# Nanobody side chains against a Cylindrospermum Dabb protein

The target was a Dabb family protein from Cylindrospermum sp. FACHB-282. The site was one face of a helix and the strands beside it.

Target sequence: MPQVQHVVLLSFKEEVTTEQITYLFGLLAELQQLIPGITHFSGGPNSSPEGLNQGYTHGFLMTFVSVEARDVYLPHPEHERVKAELNPCIEAVLVFDFDFKS

Starting nanobody: QVQLQESGGGLVQAGGSLRLSCAASGRINIIAYMGWYRQAPGKERELVATIPLFGKTYYADSVRGRFTIARDNAKNTVYLQMNSLNPEDTAVYYCNARLVDRRYFLLERYWGQGTQVTVSS

Co-folded model of the target and the binder:
Amino acid sequence: MPQVQHVVLLSFKEEVTTEQITYLFGLLAELQQLIPGITHFSGGPNSSPEGLNQGYTHGFLMTFVSVEARDVYLPHPEHERVKAELNPCIEAVLVFDFDFKS
Amino acid sequence: QVQLQESGGGLVQAGGSLRLSCAASGRINIIAYMGWYRQAPGKERELVATIPLFGKTYYADSVRGRFTIARDNAKNTVYLQMNSLNPEDTAVYYCNARLVDRRYFLLERYWGQGTQVTVSS
């Protein structure tokens, strides 16, 4: 049964502070305890020196135990609650999912 | 390391008021949430109130309208104003904080040692 890597890149509106971004990533990290099937979360600011980030300043990786777990996550009420705080702060977002076997 | 220190508990008559305080000290990054839990003898620890750094406070139904949570971010302190106390509010009250570090966005949870609130009839 393949797992899913859920890769998300973000940039934030100019008025959004580092304190607020850190808070928002805390909300995302907590979803691991609230929604079944999330096996990993990590995130942070871009640390790549290559200049290829195309304006995205932050990112996170969320791993799902299965495609079904990812599909349960997307409309989950706890995920929607986080999005309600996150989305007004976002300038741009890129989402890229892929399946893998460990 | 982060320490949470509660104060303000004690004995009060039914209908009375108390104000609890909890100060966080140590290496503090971002305190995403602060809150209060309580545990009465023979019962499980239950959530009383939380206050996020951004957004809306939460109150358990049993305390809504009687308790008010507030935080002073400059002092890393949370307060719980408890009005119209009744004997069912008797419990050990625990401060809780959820912290997120700025570099790795690691989530950590800390608990205080607890402060006793006793409401006599």
């Amino acid at each position: 049964m393949p797992q899913v890597q859920h890769v998300v890149l973000l940039s934030f509106k100019e008025e959004v502070t580092t304190e607020q971004i850190t808070y928002l990533f805390g909300l995302l990290a907590e979803l691991q305890q609230l929604i079944p099937g999330i096996t990993h979360f990590s995130g942070g600011p871009n640390s790549s020196p290559e200049g290829l980030n195309q304006g995205y300043t932050h990112g996170f990786l969320m791993t799902f135990v299965s495609v079904e777990a990812r599909d349960v996550y997307l409309p989950h009420p706890e995920h929607e609650r986080v999005k309600a705080e996150l989305n007004p702060c976002i300038e741009a977002v890129l989402v890229f999912d892929f399946d893998f076997k460990s | 390391q982060v320490q949470l220190q509660e104060s303000g508990g004690g004995l009060v008559q039914a209908g009375g008021s108390l104000r609890l305080s909890c100060a966080a000290s140590g290496r503090i990054n971002i305190i995403a949430y602060m809150g209060w839990y309580r545990q009465a003898p023979g019962k499980e620890r239950e959530l009383v109130a939380t206050i996020p750094l951004f957004g809306k406070t939460y109150y358990a139904d049993s305390v809504r309208g009687r308790f008010t949570i507030a935080r002073d971010n400059a002092k890393n302190t949370v307060y719980l104003q408890m009005n119209s106390l009744n004997p069912e509010d008797t419990a050990v009250y625990y401060c809780n904080a959820r912290l997120v570090d700025r570099r790795y966005f690691l989530l950590e949870r800390y608990w205080g040692q607890g402060t006793q609130v006793t409401v006599s009839s």

Numbering runs sequentially along each chain, without an antibody scheme. All structures and binding outcomes here were computed, not measured. Each design added swaps to the binder's best sequence so far, called the template, and was compared with it.

## CDR1 and the helix face

The first design was A32F + Y33R. Binder Ala32 had only grazed target Tyr23, and binder Tyr33 had rested on target Leu27. The predicted outcome for target engagement was a large improvement, and this became the template. Phe32 covered target Tyr23, Gly26, Leu27 and Glu30, while binder Arg33 formed a salt bridge with that glutamate. Glycine leaves room on a helix for a flat ring, so both filling space and pairing charges may have helped.

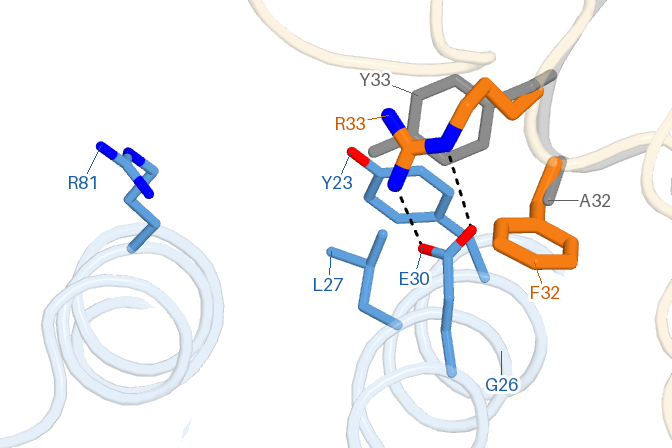
A32F + Y33R near target Tyr23, Gly26, Leu27 and Glu30, with old side chains gray, new ones orange and target residues blue. Each close-up shows one of several predicted models, with close polar atoms joined by dashes; the discussion ignores those that don't recur across predictions.

F32W + F105L changed that ring and binder Phe105, which lay across target Thr22, Phe25, Gly43, Gly44, Pro45 and His58. Once these swaps were in, predicted affinity was much lower. No reliable pose emerged. Tryptophan may have been too bulky, or leucine too small to cover the strand surface.

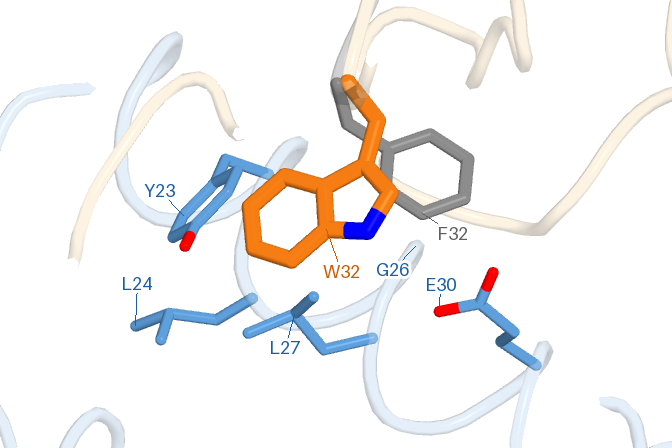
F32W overlaid on the template's pose, near target Tyr23, Gly26, Leu27 and Glu30.

## CDR2 and CDR3 on either side of the helix

In F54N + F105Y, the other residue replaced was binder Phe54, which had packed against target Gln20 and Tyr23 and made a backbone hydrogen bond to Tyr23. Our calculations indicated that the pair strongly disfavored complex formation. Tyr105 kept the old ring's partners, but Asn54 held only Tyr23. Lost packing at 54 was a plausible cause, though a poorly accommodated hydroxyl at 105 could have contributed.

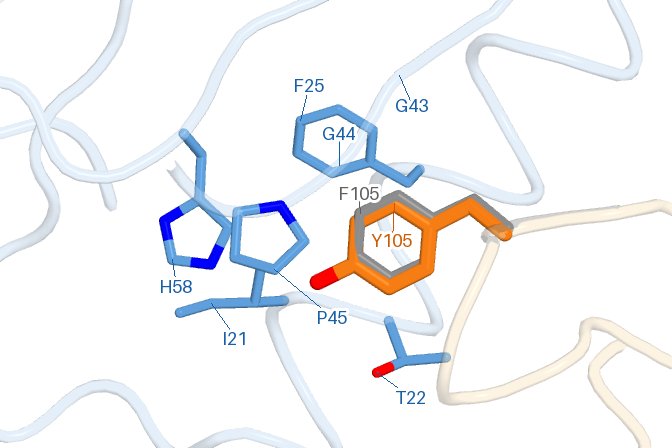
F105Y among target Thr22, Phe25, Gly43, Gly44, Pro45 and His58.

P52N + L107M replaced binder Pro52, on target Tyr23, and binder Leu107, on target Gly26, Ala29 and Glu30. For this pair, predicted binding was far lower. The complex could not be modelled confidently, so any explanation was tentative, but asparagine seemed a poor substitute for a nonpolar contact.

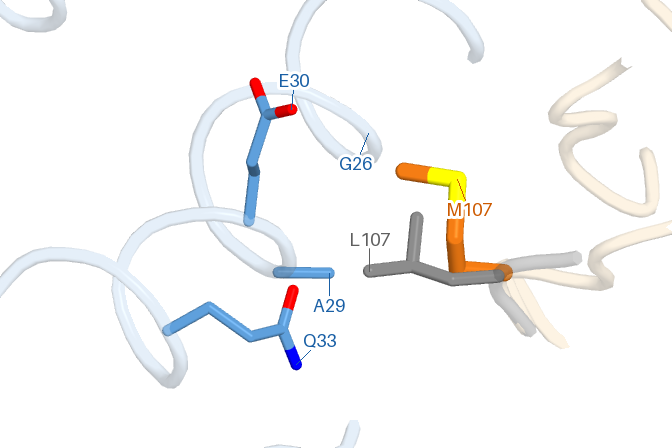
L107M beside target Gly26, Ala29, Glu30 and Gln33.

I30L + L107T changed the same leucine and binder Ile30, which had touched target Glu19 and Thr22. The computed outcome was an improvement, and both swaps joined the template. Leu30 also reached target Tyr23, while Thr107 only brushed Gly26 and Ala29. Leucine's different branching may have fitted the helix better, and close packing at 107 appeared dispensable.

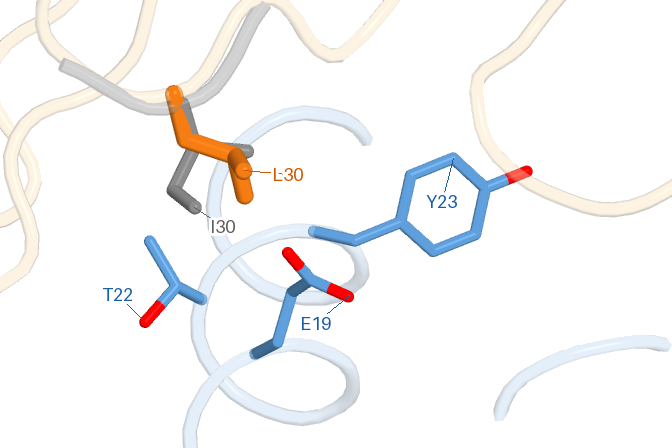
I30L beside target Glu19, Thr22 and Tyr23.

F54A + R98T + R102P + F105L replaced two binder rings along with binder Arg98, salt-bridged to target Glu30, and Arg102, resting on target Thr22. With these in place, expected affinity fell sharply. There was no dependable pose, plausibly because so much aromatic surface and a charge pair went at once.

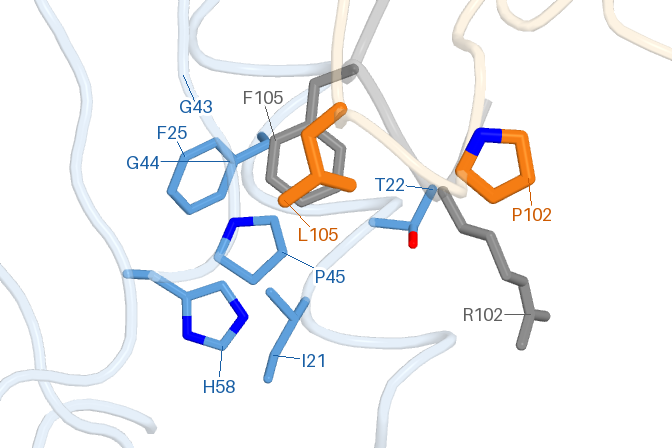
F105L and R102P near target Thr22, Phe25, Gly43 and Pro45.

F54Y + R102P changed binder Phe54, by then against target Glu19, Gln20 and Tyr23, and again the arginine on Thr22. The calculations indicated that this strongly disfavored the complex. Tyr54 kept Gln20 and Tyr23 but lost Glu19, and Pro102 hardly reached Thr22. Binder Leu30 also lost its helix contacts, suggesting that the cost spread beyond the swapped positions.

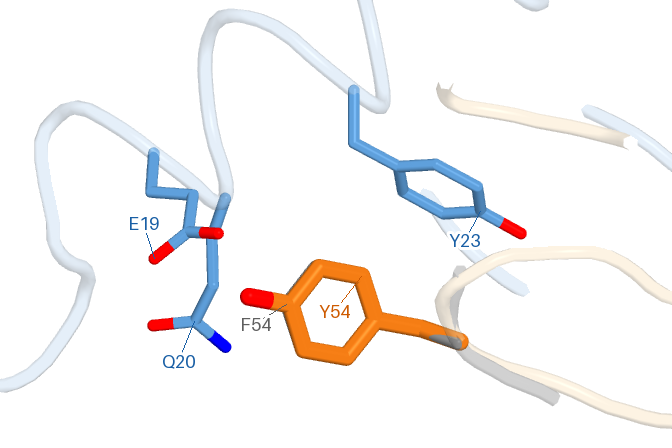
F54Y beside target Glu19, Gln20 and Tyr23.

D101G + T107L altered two light contacts, binder Asp101 by target Thr22 and binder Thr107 by target Gly26 and Ala29. Modelled binding was much lower. Leu107 packed on Ala29, but Gly101 made no lasting contact. Binder Val100 left Gly26, and binder Arg102 and Phe105 left Thr22. Since leucine had served in earlier templates, a glycine loosening CDR3 was my main suspect.

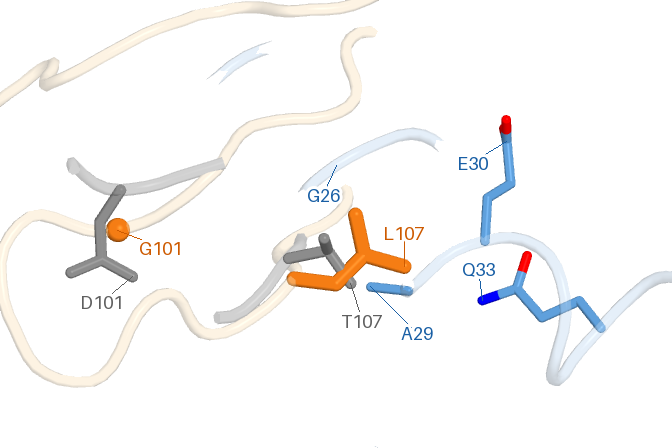
T107L and D101G, with target Gly26, Ala29, Glu30 and Gln33.

## Around target Tyr23 and the strand patch

L30V + P52W + L53N + F105I replaced the ring on the strands and three binder residues on target Tyr23, of which Leu30 and Leu53 also touched target Glu19. The predicted outcome was a large loss. No trustworthy pose was found, and the disruption at both patches could not be assigned to one swap.

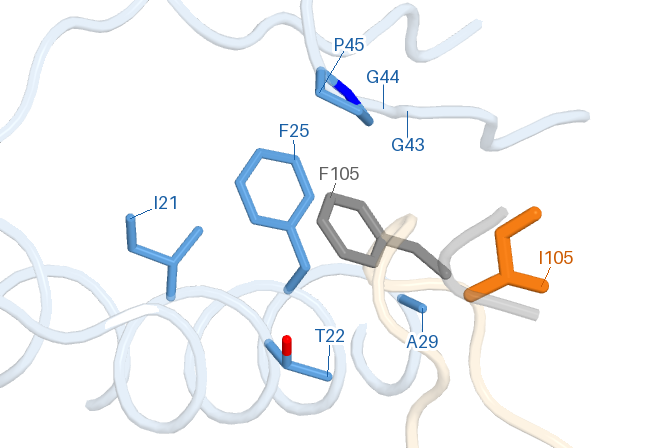
F105I overlaid on the template's pose, near target Thr22, Phe25, Gly43 and Pro45.

L30V + R33T + L53H + F105H changed those two leucines and that ring again, plus binder Arg33, a partner of target Glu30. Once they were in, predicted affinity dropped steeply. The pose shifted, leaving Val30 on target Thr22 alone, His53 on Tyr23 alone and His105 just brushing Phe41. Both salt bridges to Glu30 vanished. Binder Tyr104 moved onto target Phe25, Gly43 and Gly44, apparently without making up for the losses.

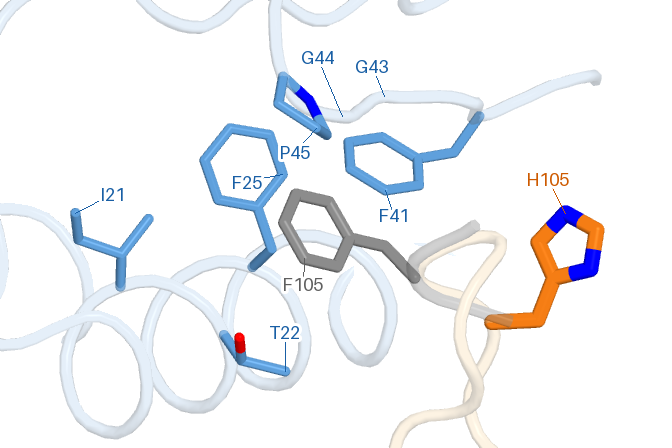
F105H near target Phe25, Phe41, Gly43 and Gly44.

F32Y + L53R swapped the binder's ring over target Gly26 and its leucine on target Glu19 and Tyr23. Our calculations indicated that complex formation was heavily disfavored. Tyr32 hydrogen-bonded to target Glu30 and Arg53 formed a salt bridge with Glu19, but binder Leu30 came off the helix. Exposed polar pairs compete with water and may not have repaid the lost packing.

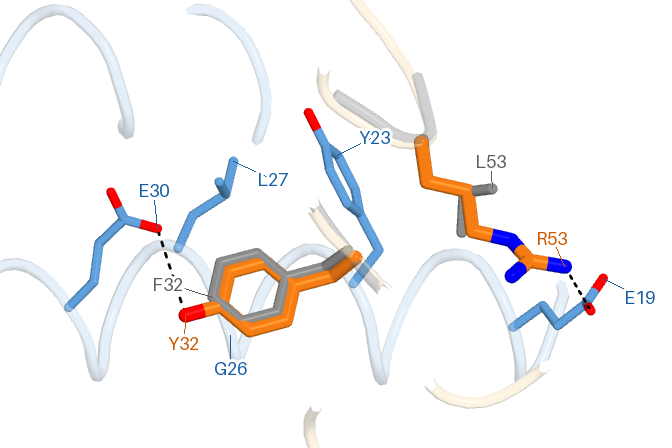
F32Y + L53R with target Glu19, Tyr23, Gly26, Leu27 and Glu30.

F54I + R98K + R103E + F105L changed the binder's rings on target Tyr23 and Phe25, its Arg98 bridge to target Glu30, and its Arg103, which skimmed target Pro45. For this set, computed binding was far lower. The pose was uncertain. Lysine preserved the charge at 98, so the missing rings or the charge reversal at 103 seemed likelier causes.

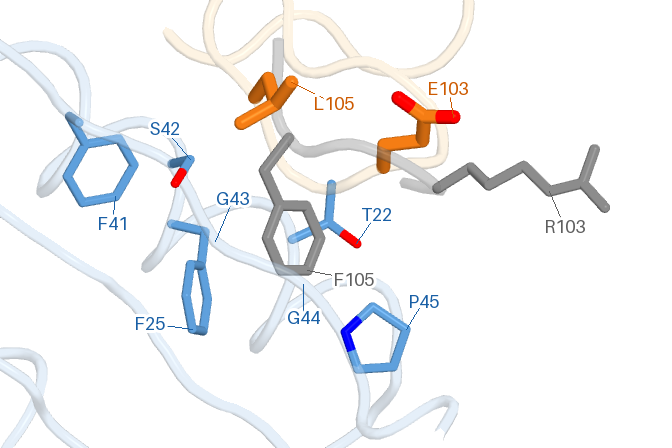
F105L and R103E overlaid on the template's pose, near target Phe25, Gly43, Gly44 and Pro45.

## CDR2 at the start of the helix

P52L + F54Y + R102P + R109S changed binder Pro52 and Phe54, both on target Tyr23, binder Arg102 on target Thr22, and binder Arg109, which had no consistent contact. The predicted outcome was an improvement, and all four entered the template. Leu52 spanned target Tyr23 and Leu27, and Tyr54 hydrogen-bonded to target Glu19. Pro102 hardly touched the target, and Ser109 stayed clear. F54Y + R102P alone had fared badly, so the difference lay with P52L, R109S or both. Leucine's added nonpolar contact made it the likelier contributor.

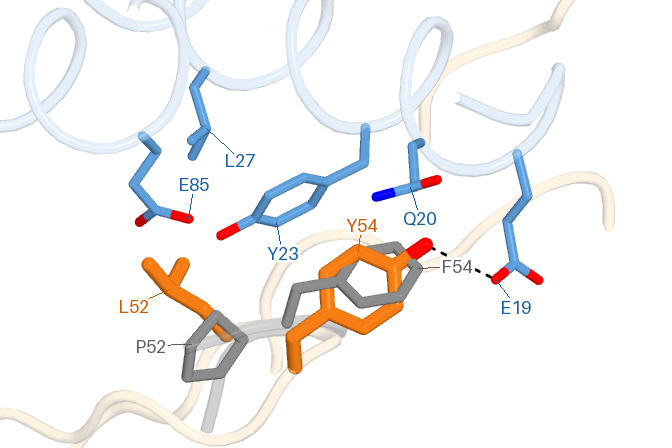
F54Y and P52L with target Glu19, Gln20, Tyr23 and Leu27.

Y54M + Y104H replaced the new tyrosine and binder Tyr104, which grazed target Gly43. With these swaps in, expected affinity was much lower. His104 grazed the same glycine. Met54 kept target Gln20 and Tyr23 but lost the hydrogen bond, and binder Leu53 left Glu19. A rigid ring at 54 may have helped seat the loop.

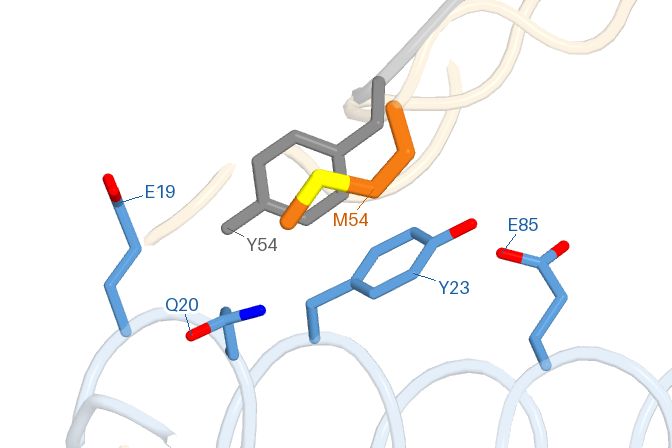
Y54M near target Glu19, Gln20 and Tyr23.

Y54G + P102Y removed that tyrosine's side chain and replaced the binder proline beside target Thr22. The calculations indicated that this greatly disfavored the complex. Tyr102 packed against Thr22, but Gly54 had no stable contact, and binder Phe32, Leu52 and Leu53 each lost a partner. This again suggested that the ring supported its neighbors.

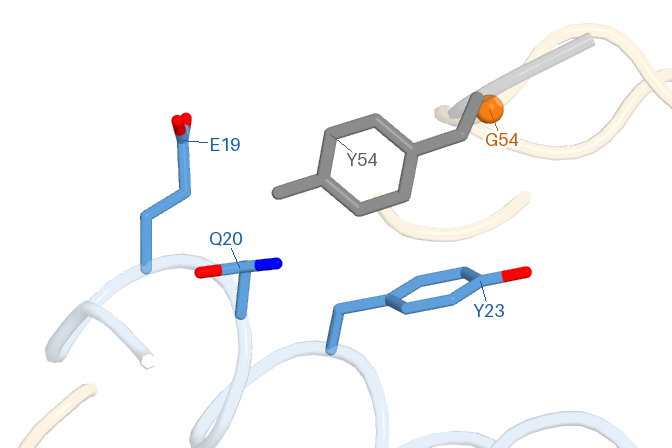
Y54G near target Glu19, Gln20 and Tyr23.

## The length of the helix

F32M + L53M + Y54H + T107I changed three binder residues around target Tyr23 and the threonine near target Ala29. Predicted binding was far lower. Met32 kept the ring's partners, and Ile107 packed on target Gly26, Ala29 and Glu30. However, Met53 and His54 held only Tyr23, the histidine with a hydrogen bond, and binder Leu52 lost contact. The weakened CDR2 packing probably outweighed any gain.

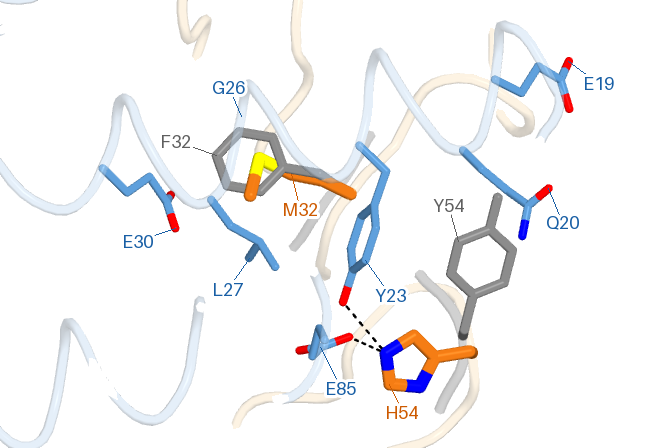
F32M and Y54H with target Glu19, Tyr23, Gly26, Leu27 and Glu30.

F32L + Y104R replaced the binder's ring over target Gly26 and its tyrosine by target Gly43. The computed outcome was a loss. Both new residues kept their predecessors' partners, and binder Arg98 added packing on target Glu30, while binder Leu30 lost target Tyr23. The contacts explained little here, though leucine may have covered the helix less fully than a ring.

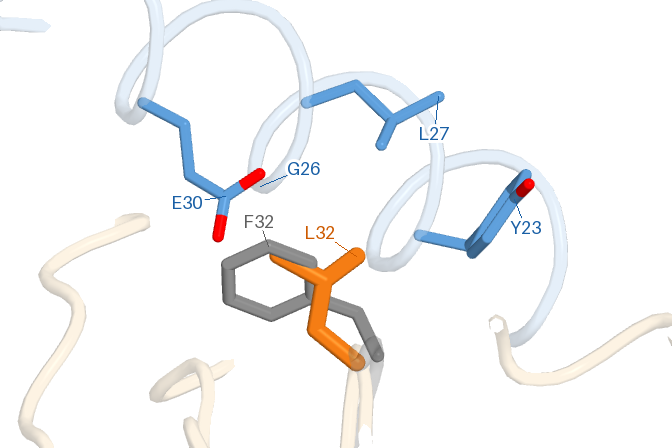
F32L against target Tyr23, Gly26, Leu27 and Glu30.

## What this surface asks of a binder

The best design carried I30L + A32F + Y33R + P52L + F54Y + R102P + L107T + R109S. It had a confidently modelled interface and was predicted to bind far better than the start.

Final nanobody: QVQLQESGGGLVQAGGSLRLSCAASGRINLIFRMGWYRQAPGKERELVATILLYGKTYYADSVRGRFTIARDNAKNTVYLQMNSLNPEDTAVYYCNARLVDPRYFLTESYWGQGTQVTVSS

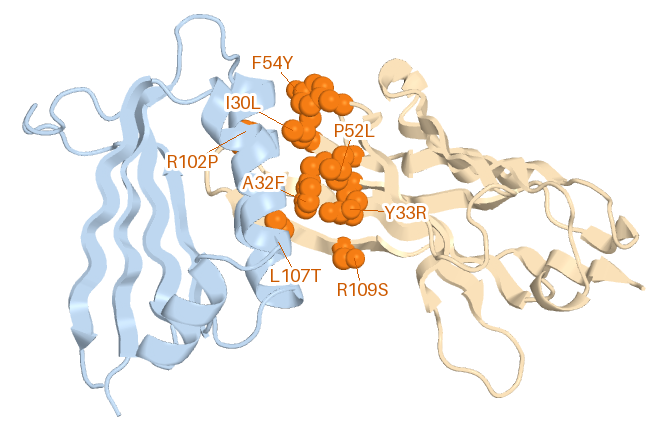
The final complex, with the target pale blue, the binder pale orange and side chains that differ from the start as orange spheres.

Every design combined swaps, so single-position preferences remained inferences. The predictions favored surrounding target Tyr23 with leucines at binder 30, 52 and 53, phenylalanine at 32, and an aromatic ring at 54, with tyrosine succeeding there alongside Leu52 and Ser109. They also favored Phe105 over target Phe25 and the strand glycines, and arginines at binder 33 and 98 facing target Glu30. Binder Val100 on the helix and Lys56, salt-bridged to target Glu85 in the final model, were never varied.

Binder positions 102 and 107 needed little contact. The predictions argued against replacing Phe32 or Phe105, shrinking the ring at 54, putting glycine at 101, or trading the packing around target Tyr23 for extra polar bonds.